Biochemist: The target is a bacterial DUF3768 domain-containing protein: MTNPKTLRIRELNDTLRRTGLGGNILITRGIKSLSDIAMLSAIEHVRTFDAFTPDNDPHGEHDFGSFSIEGRKVFWKIDYYAPDMLHGSEDPADPTQTRRVLTIMLAEEY

The starting antibody Fv, with heavy (HC) and light (LC) chains each numbered sequentially, is: VH: QVQLVQSGAEVKKPGSSVKVSCKASGGISSTYFIHWVRQAPGQGLEWIGRIMPLYDVTNYNQKFKGRATITADKSTSTAYMELSSLRSEDTAVYYCARGEHRVPPLLAYWGQGTLVTVSS VL: QIQLTQSPSSLSASVGDRVTITCSASSSVNRLYWYQQKPGKAPKAWIYYTSNLASGVPSRFSGSGSGTDYTLTISSLQPEDFATYYCQQNDGGLVTFGGGTKVEIK

Computed backbone of the complex, before any changes:
């Protein structure tokens, strides 16, 4: 049973992942080093990702996932910072207190 | 509450191998990295490597590539670090440590340490 | 691989003194972490994201810095602060620690 705060965090995370709204998206050097087609495919796979399970999403926040592109394992992760980017967010369910950052990276860069 | 319980102290001869275990009593989350860090007597902390059990993703300190092997068994909630071709300078306390959800790079939980003594 | 150099390697100070420990990175890092270790014990997480205190850490501790230069400060040293302090960073899945700073109470 998922509590209301977790559902709110999940909703905010899903909005960022699917639409790019509500946070920043970062692409690492590892992902940029792939072919242009592979890089664009990785970005699209993140946008459409829905393969959450109890094992890979034990907190129910939809803040992490993995898939393979051309034999390379890709991770994506949403992190919650305070607006100053120096502290962790005090309340990830409150976007006025949170700067969300979605990072798309090779698994070895995580 | 996460607790990491490590296997007991070991005395080894040069040239042999040692395998240290680390069991997470609160369960091992397959999405966390388990890190291995050692500390020789009177010395600082030295990172050996890490594993994310769900995807079997490992990273090693280059110094230990070829000698260190980090594995995990999700069914027993246990991570392992094996170090081969032991030398006297491998005498150290070996720690396992785990990240935490909101601050993944922070080694928030530490095992009690396992003393490995390599003596001829 | 990023190298972390801590300074000083050891220091001795009186109760009540202000103590500053530095950690210099060989290239820019975004965030730095600090650990406290007492003899015979595992390290404890102390400061994360450069300046956030871990749970239970007294407010006399603070962290600051950016780029390559980071500090841990104890505003008024207490006897229980006798320990070795390590900085740590994580760059692309590769973790490094500083060499440690041993704080001794006079």
């Amino acid at each position: 049973m998922t509590n209301p705060k977790t559902l709110r965090i999940r909703e905010l995370n899903d909005t960022l992942r699917r639409t790019g709204l509500g946070g920043n998206i970062l692409i690492t050097r590892g992902i940029k080093s792939l072919s242009d087609i592979a890089m664009l495919s990785a970005i699209e796979h993140v946008r459409t990702f829905d393969a959450f399970t109890p094992d890979n999403d034990p907190h129910g926040e939809h803040d992490f996932g993995s898939f393979s592109i051309e034999g390379r394992k890709v991770f994506w992760k949403i992190d919650y910072y305070a607006p100053d980017m120096l502290h962790g967010s005090e309340d990830p369910a409150d976007p006025t207190q949170t700067r969300r950052v979605l990072t798309i990276m090779l698994a070895e860069e995580y | 509450q996460v607790q990491l319980v490590q296997s007991g102290a070991e005395v080894k001869k040069p040239g042999s191998s040692v395998k240290v275990s680390c069991k997470a009593s609160g369960g091992i989350s397959s999405t966390y990295f388990i890190h291995w860090v050692r500390q020789a007597p009177g010395q600082g902390l030295e990172w050996i490597g890490r594993i994310m059990p769900l995807y079997d993703v490992t990273n090693y300190n280059q110094k230990f590539k070829g000698r260190a092997t980090i594995t995990a068994d999700k069914s027993t909630s246990t991570a392992y670090m094996e170090l081969s071709s032991l030398r006297s300078e491998d005498t150290a306390v070996y720690y396992c440590a785990r990240g935490e959800h909101r601050v993944p790079p922070l080694l928030a939980y530490w095992g009690q340490g396992t003393l490995v003594t390599v003596s001829s | 691989q990023i190298q972390l150099t801590q300074s000083p390697s050891s220091l001795s100070a009186s109760v009540g003194d202000r103590v500053t420990i530095t950690c210099s990175a060989s290239s820019s890092v975004n965030r730095l972490y600090w650990y406290q270790q007492k003899p015979g014990k595992a390290p404890k997480a102390w400061i994360y994201y450069t300046s956030n205190l871990a749970s239970g850490v007294p407010s006399r501790f603070s962290g600051s810095g950016s780029g390559t230069d980071y500090t841990l400060t104890i505003s008024s040293l207490q006897p229980e602060d006798f320990a070795t302090y390590y900085c740590q960073q994580n760059d692309g899945g590769l973790v490094t620690f500083g060499g440690g700073t041993k704080v001794e109470i006079k």

All structures and outcomes we discuss are computed predictions, not measurements.

What does tyrosine in place of HC Arg102 do?

Structural biologist: The arginine forms a salt bridge with target Glu61 and rests against Tyr80. The mutant ranks higher and becomes the baseline. Tyrosine hydrogen-bonds to target Glu61, keeps Tyr80 and adds His59, suggesting that a ring with a polar tip suits this site better than a positive charge.

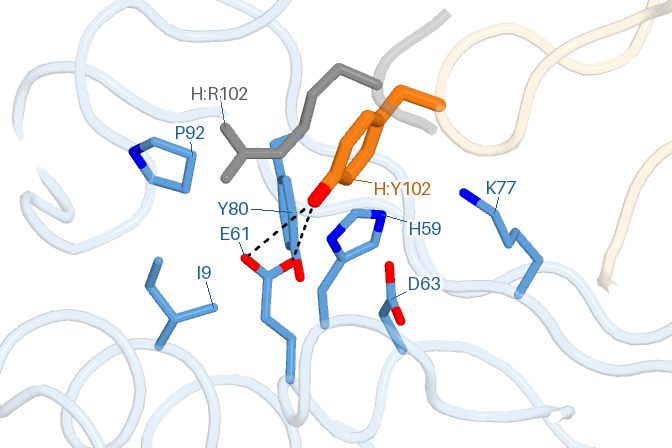
Tyrosine (orange) in place of HC Arg102 (gray), with target residues including His59, Glu61 and Tyr80 in blue. These views use one predicted model apiece and draw its polar contacts as dashes; the text goes by what most predictions agree on, which may be fewer bonds.

Biochemist: And leucine in place of LC Gly92?

Structural biologist: The glycine grazes target Glu108 and Glu109. Leucine is predicted to diminish binding sharply. It brushes the same pair, so the contacts offer no explanation; the loop may need glycine's backbone freedom.

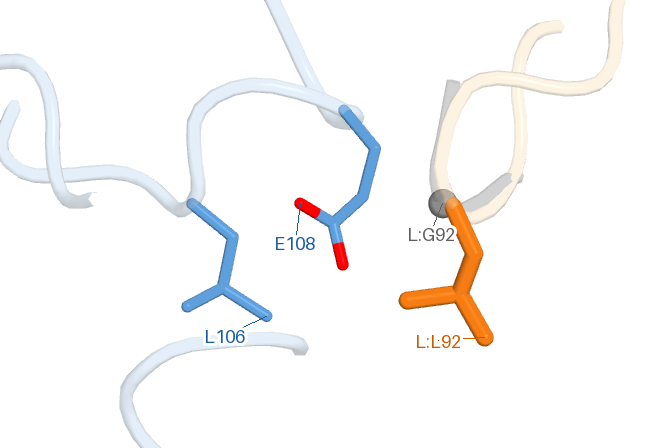
Leucine in place of LC Gly92 near target Leu106 and Glu108, with the old binder overlaid on the new pose.

Biochemist: What about phenylalanine in place of LC Arg31?

Structural biologist: The arginine lies against target Tyr81. The ranking hardly moves, so the baseline stands. Phenylalanine keeps that contact and adds target Met85 and Leu86, but the extra hydrophobic contact apparently brings no net benefit.

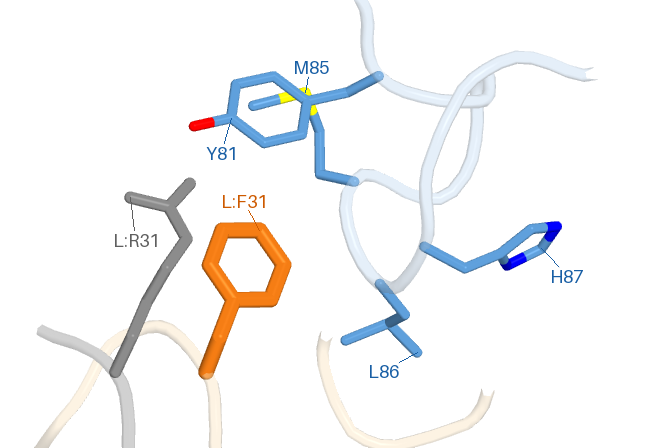
Phenylalanine in place of LC Arg31, beside target Tyr81, Met85 and Leu86.

Biochemist: Suppose we combine alanine in place of HC Leu106, phenylalanine in place of LC Arg31 and leucine in place of LC Gly92?

Structural biologist: HC Leu106 has no lasting target contact, while the arginine meets target Tyr81 and the glycine skims Glu108 and Glu109. This mutant ranks far lower. None of the new residues engages firmly, and HC Asn59 loses its hydrogen bond to target Glu108. The new leucine, harmful alone, is the likeliest cause.

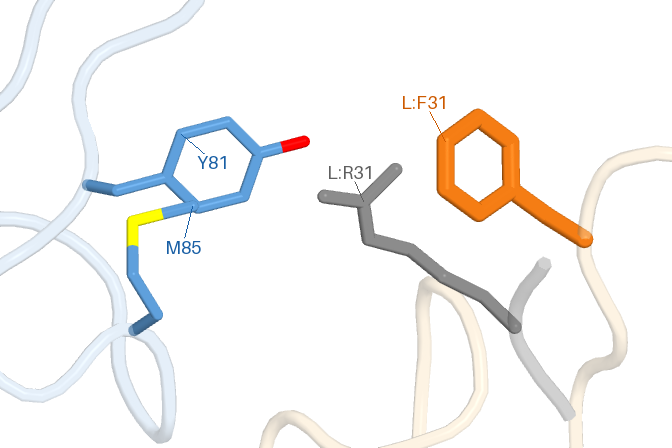
Phenylalanine in place of LC Arg31, near target Tyr81 and Met85.

Biochemist: How does alanine in place of HC Pro104 fare?

Structural biologist: The proline sits against target Tyr110. Alanine ranks much lower, and the antibody can no longer be placed reliably. Proline's ring may both cushion that tyrosine and hold the antibody's loop in shape.

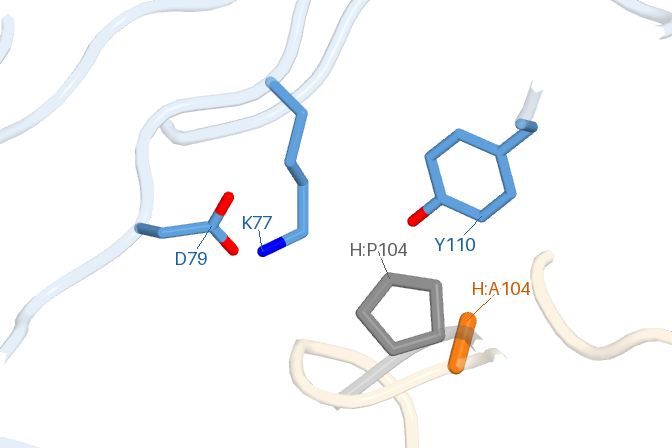
Alanine in place of HC Pro104, overlaid on the earlier pose near target Lys77, Asp79 and Tyr110.

Biochemist: What about asparagine in place of HC Arg50, isoleucine in place of HC Met52 and glutamate in place of LC Asn52?

Structural biologist: The arginine hydrogen-bonds to the target backbone at Glu108 and Tyr110, the methionine touches target Phe75 and Tyr110, and LC Asn52 meets target His87. Together the mutations are predicted to diminish binding greatly. No trustworthy complex emerges, and their effects cannot be separated.

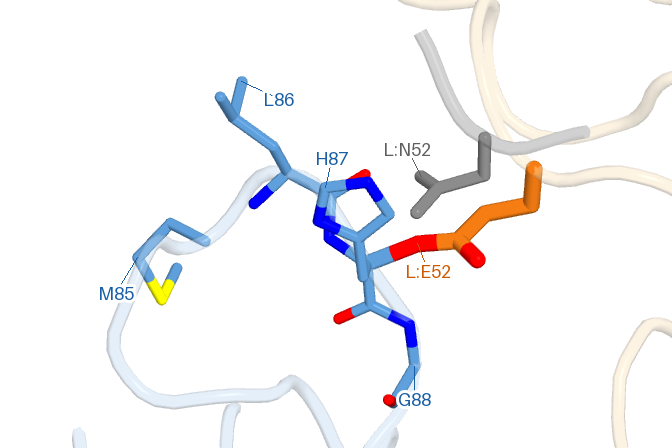
Glutamate in place of LC Asn52, near target Leu86, His87 and Gly88.

Biochemist: And threonine in place of HC Tyr102?

Structural biologist: That tyrosine contacts target His59 and Tyr80 and hydrogen-bonds to Glu61. Threonine ranks far lower, with its binding geometry uncertain. It also has a hydroxyl, but probably lacks the reach that tyrosine and arginine share.

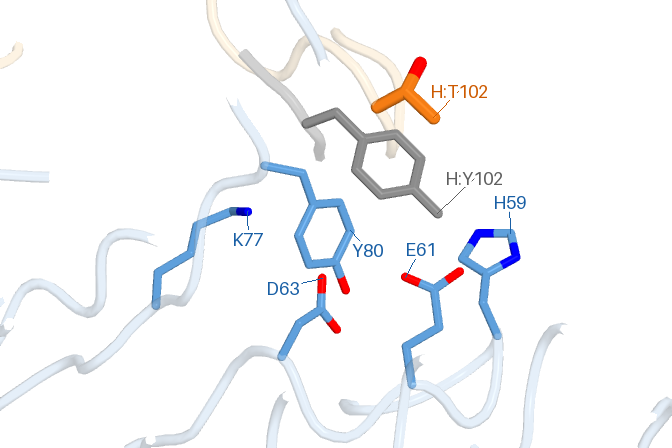
Threonine in place of HC Tyr102, near target His59, Glu61 and Tyr80.

Biochemist: What happens with phenylalanine in place of HC Tyr55?

Structural biologist: The tyrosine nestles among target Phe64, Ser66, Lys73 and Phe75 and hydrogen-bonds to Asn56. The mutation is predicted to diminish binding severely, leaving no dependable pose. Only the hydroxyl is removed, so its polar interactions seem important.

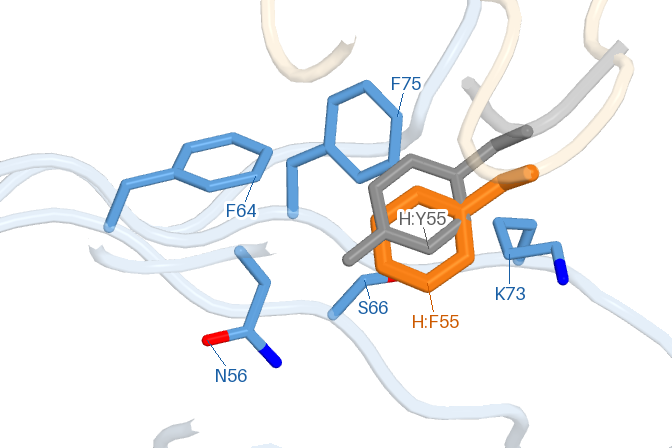
Phenylalanine in place of HC Tyr55, among target Asn56, Phe64, Lys73 and Phe75.

Biochemist: And phenylalanine in place of HC Thr31?

Structural biologist: The threonine touches target Asn56 and Phe64. This mutant ranks much lower. The ring adds target Pro58, but hydrogen bonds disappear between HC Ser30 and target Asp55 and between HC Tyr55 and target Asn56. Its bulk may displace its neighbors.

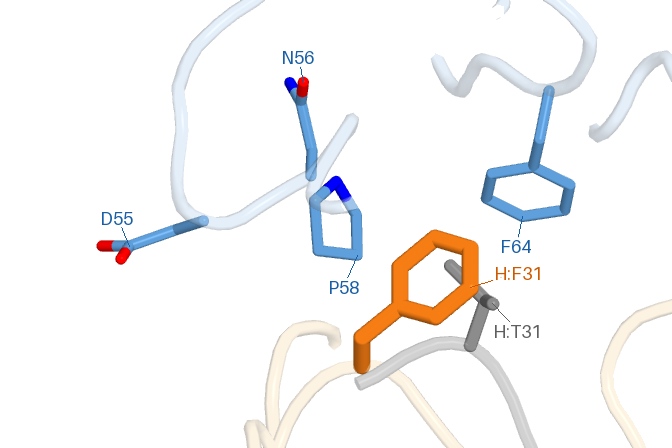
Phenylalanine in place of HC Thr31, beside target Asn56, Pro58 and Phe64.

Biochemist: How about histidine in place of HC Pro105, asparagine in place of LC Thr50 and serine in place of LC Asn52?

Structural biologist: Of the original three, only LC Asn52 consistently touches the target, at His87. The combination is predicted to boost binding, and all three mutations enter the baseline. The histidine reaches target Tyr110, while the serine keeps target His87 and hydrogen-bonds to the Gly88 backbone. LC Asn50 makes no stable contact. Either new interaction could help, but neither is isolated.

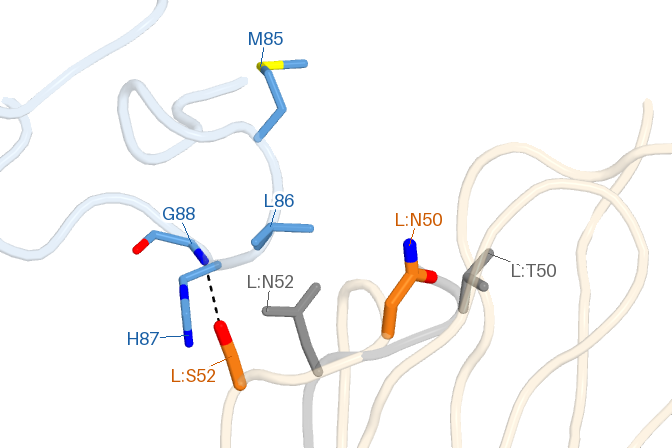
Serine in place of LC Asn52 and asparagine in place of LC Thr50, with target His87 and Gly88.

Biochemist: What does valine in place of LC Tyr49 do?

Structural biologist: The tyrosine lies across target Tyr81, His87 and Gly88. Valine ranks about level and is not kept. It only skims target Leu86, His87 and Gly88, which suggests the ring's packing is dispensable.

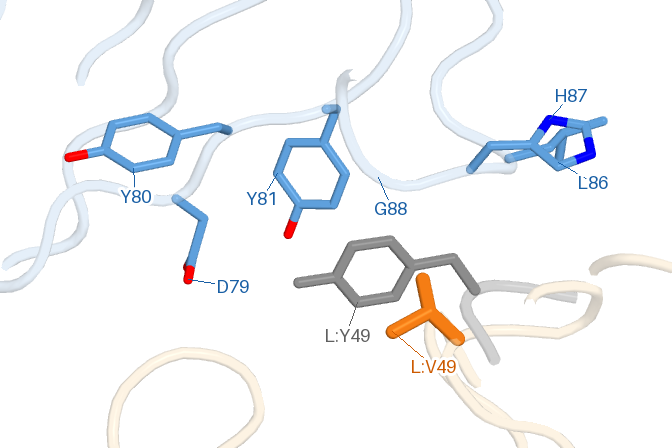
Valine in place of LC Tyr49, near target Tyr81, His87 and Gly88.

Biochemist: And phenylalanine in place of HC Leu54, valine in place of HC Asn59 and phenylalanine in place of LC Tyr49?

Structural biologist: The leucine contacts target Asp55 and Asn56, the asparagine hydrogen-bonds to the target's Glu108 backbone, and the tyrosine covers target Tyr81, His87 and Gly88. The mutant ranks far lower. HC Phe54 keeps the same partners, HC Val59 touches target Glu108 without the bond, and LC Phe49 retains only target Gly88. Losing that bond may matter, though the mutations are confounded.

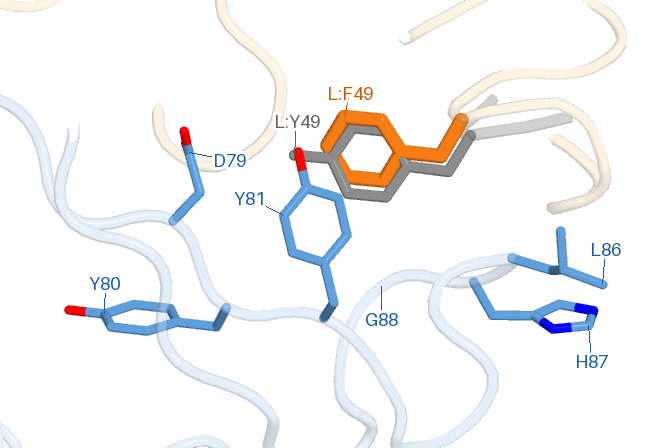
Phenylalanine in place of LC Tyr49, near target Tyr81, His87 and Gly88.

Biochemist: What about histidine in place of HC Leu54?

Structural biologist: Again, the leucine rests on target Asp55 and Asn56. Histidine is predicted to diminish binding steeply. It hydrogen-bonds to target Asp55 but gives up the packing on both residues, so leucine's fit may be worth more than a polar bond.

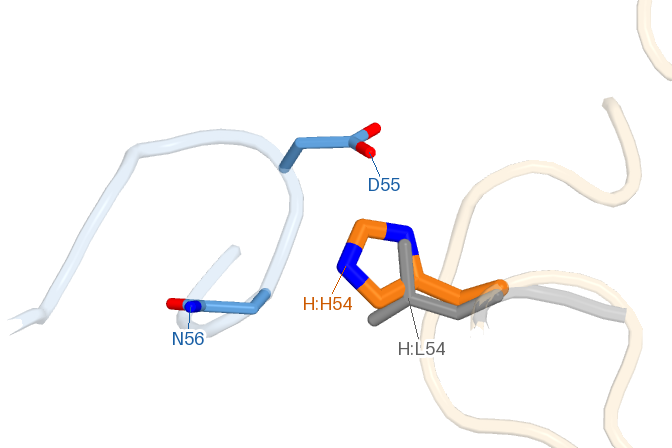
Histidine in place of HC Leu54, beside target Asp55 and Asn56.

Biochemist: And leucine in place of LC Tyr49?

Structural biologist: This replaces the ring over target Tyr81, His87 and Gly88. The ranking is essentially unchanged, and tyrosine stays. Like valine, leucine makes only glancing contacts, again implying a tolerant position.

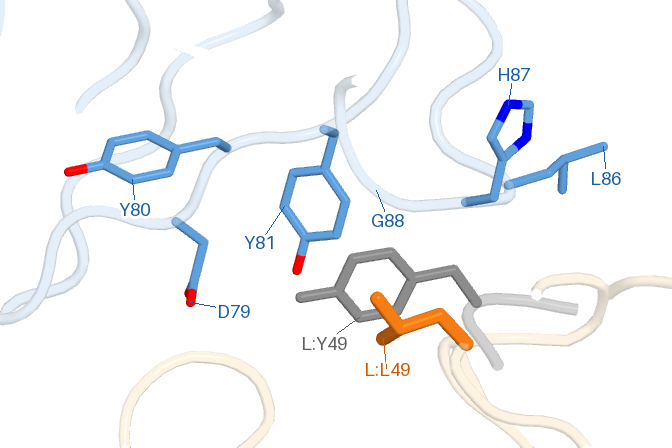
Leucine in place of LC Tyr49, near target Tyr81, Leu86 and His87.

Biochemist: How does proline in place of HC Thr31 fare?

Structural biologist: The threonine meets target Asn56 and Phe64. Proline ranks higher and joins the baseline. It keeps both and adds target Pro58, as phenylalanine does, but without costing contacts elsewhere. Its compact ring probably fits better and may stiffen the loop.

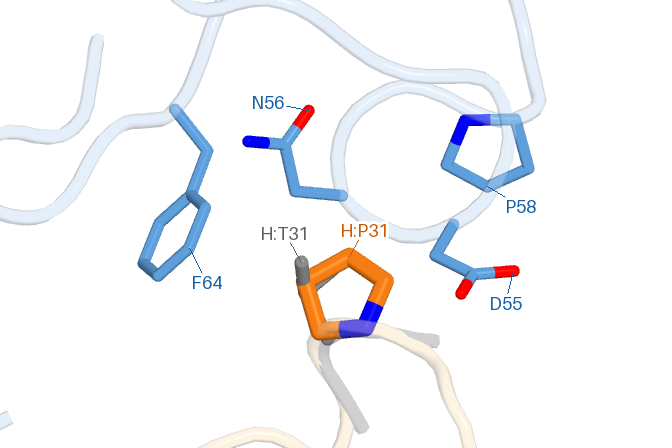
Proline in place of HC Thr31, beside target Asn56, Pro58 and Phe64.

Biochemist: What about glutamate in place of HC Tyr32, tyrosine in place of HC Arg50 and glycine in place of HC Tyr55?

Structural biologist: The originals hydrogen-bond to target His59, the Tyr110 backbone and Asn56, respectively, and HC Tyr55 also covers the patch around target Phe64 and Phe75. This mutant ranks much lower, with no reliable arrangement to inspect. Losing HC Tyr55 could suffice, given its sensitivity, but all three may contribute.

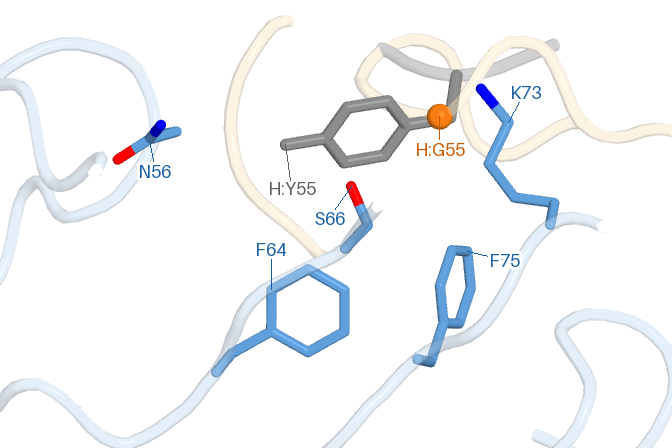
Glycine in place of HC Tyr55, near target Asn56, Phe64 and Phe75.

Biochemist: Which design is best overall?

Structural biologist: The one carrying HC Pro31, Tyr102 and His105 with LC Asn50 and Ser52. It ranks far higher than the start, and its interface is predicted with confidence: VH: QVQLVQSGAEVKKPGSSVKVSCKASGGISSPYFIHWVRQAPGQGLEWIGRIMPLYDVTNYNQKFKGRATITADKSTSTAYMELSSLRSEDTAVYYCARGEHYVPHLLAYWGQGTLVTVSS VL: QIQLTQSPSSLSASVGDRVTITCSASSSVNRLYWYQQKPGKAPKAWIYYNSSLASGVPSRFSGSGSGTDYTLTISSLQPEDFATYYCQQNDGGLVTFGGGTKVEIK

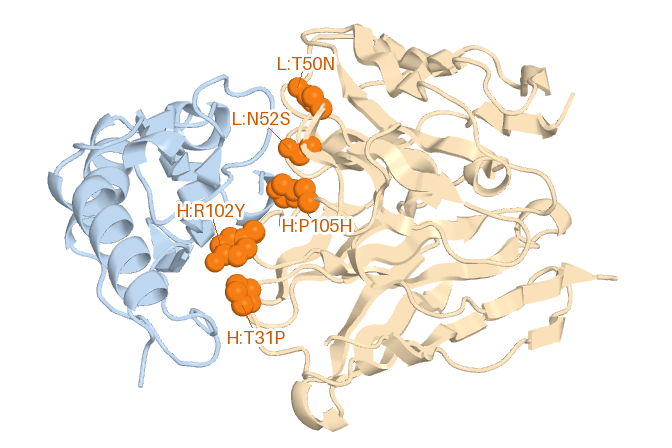
The final complex, with the target pale blue, the binder pale orange and mutated side chains as orange spheres.

Biochemist: So what does this target want from a binder?

Structural biologist: The predictions favor an interface carried mainly by the heavy chain, with two hydrogen-bonding aromatics: HC Tyr55 against target Asn56, Phe64 and Phe75, and HC Tyr102 against target Glu61 and Tyr80. Around target Asn56, they prefer aliphatic packing from HC Pro31 and Leu54. Near the target's terminal Tyr110, they favor keeping HC Pro104 and LC Gly92.

Hydrogen bonds to the target backbone from HC Arg50, HC Asn59 and LC Ser52 also look useful, as does packing by HC His105, though that evidence comes only from combined mutations. LC positions 31 and 49 tolerate the hydrophobic replacements tried singly, without gain.

The predictions argue against bulk at HC 31 or LC 92, histidine at HC 54, a short side chain at HC 102, and removing the hydroxyl of HC Tyr55.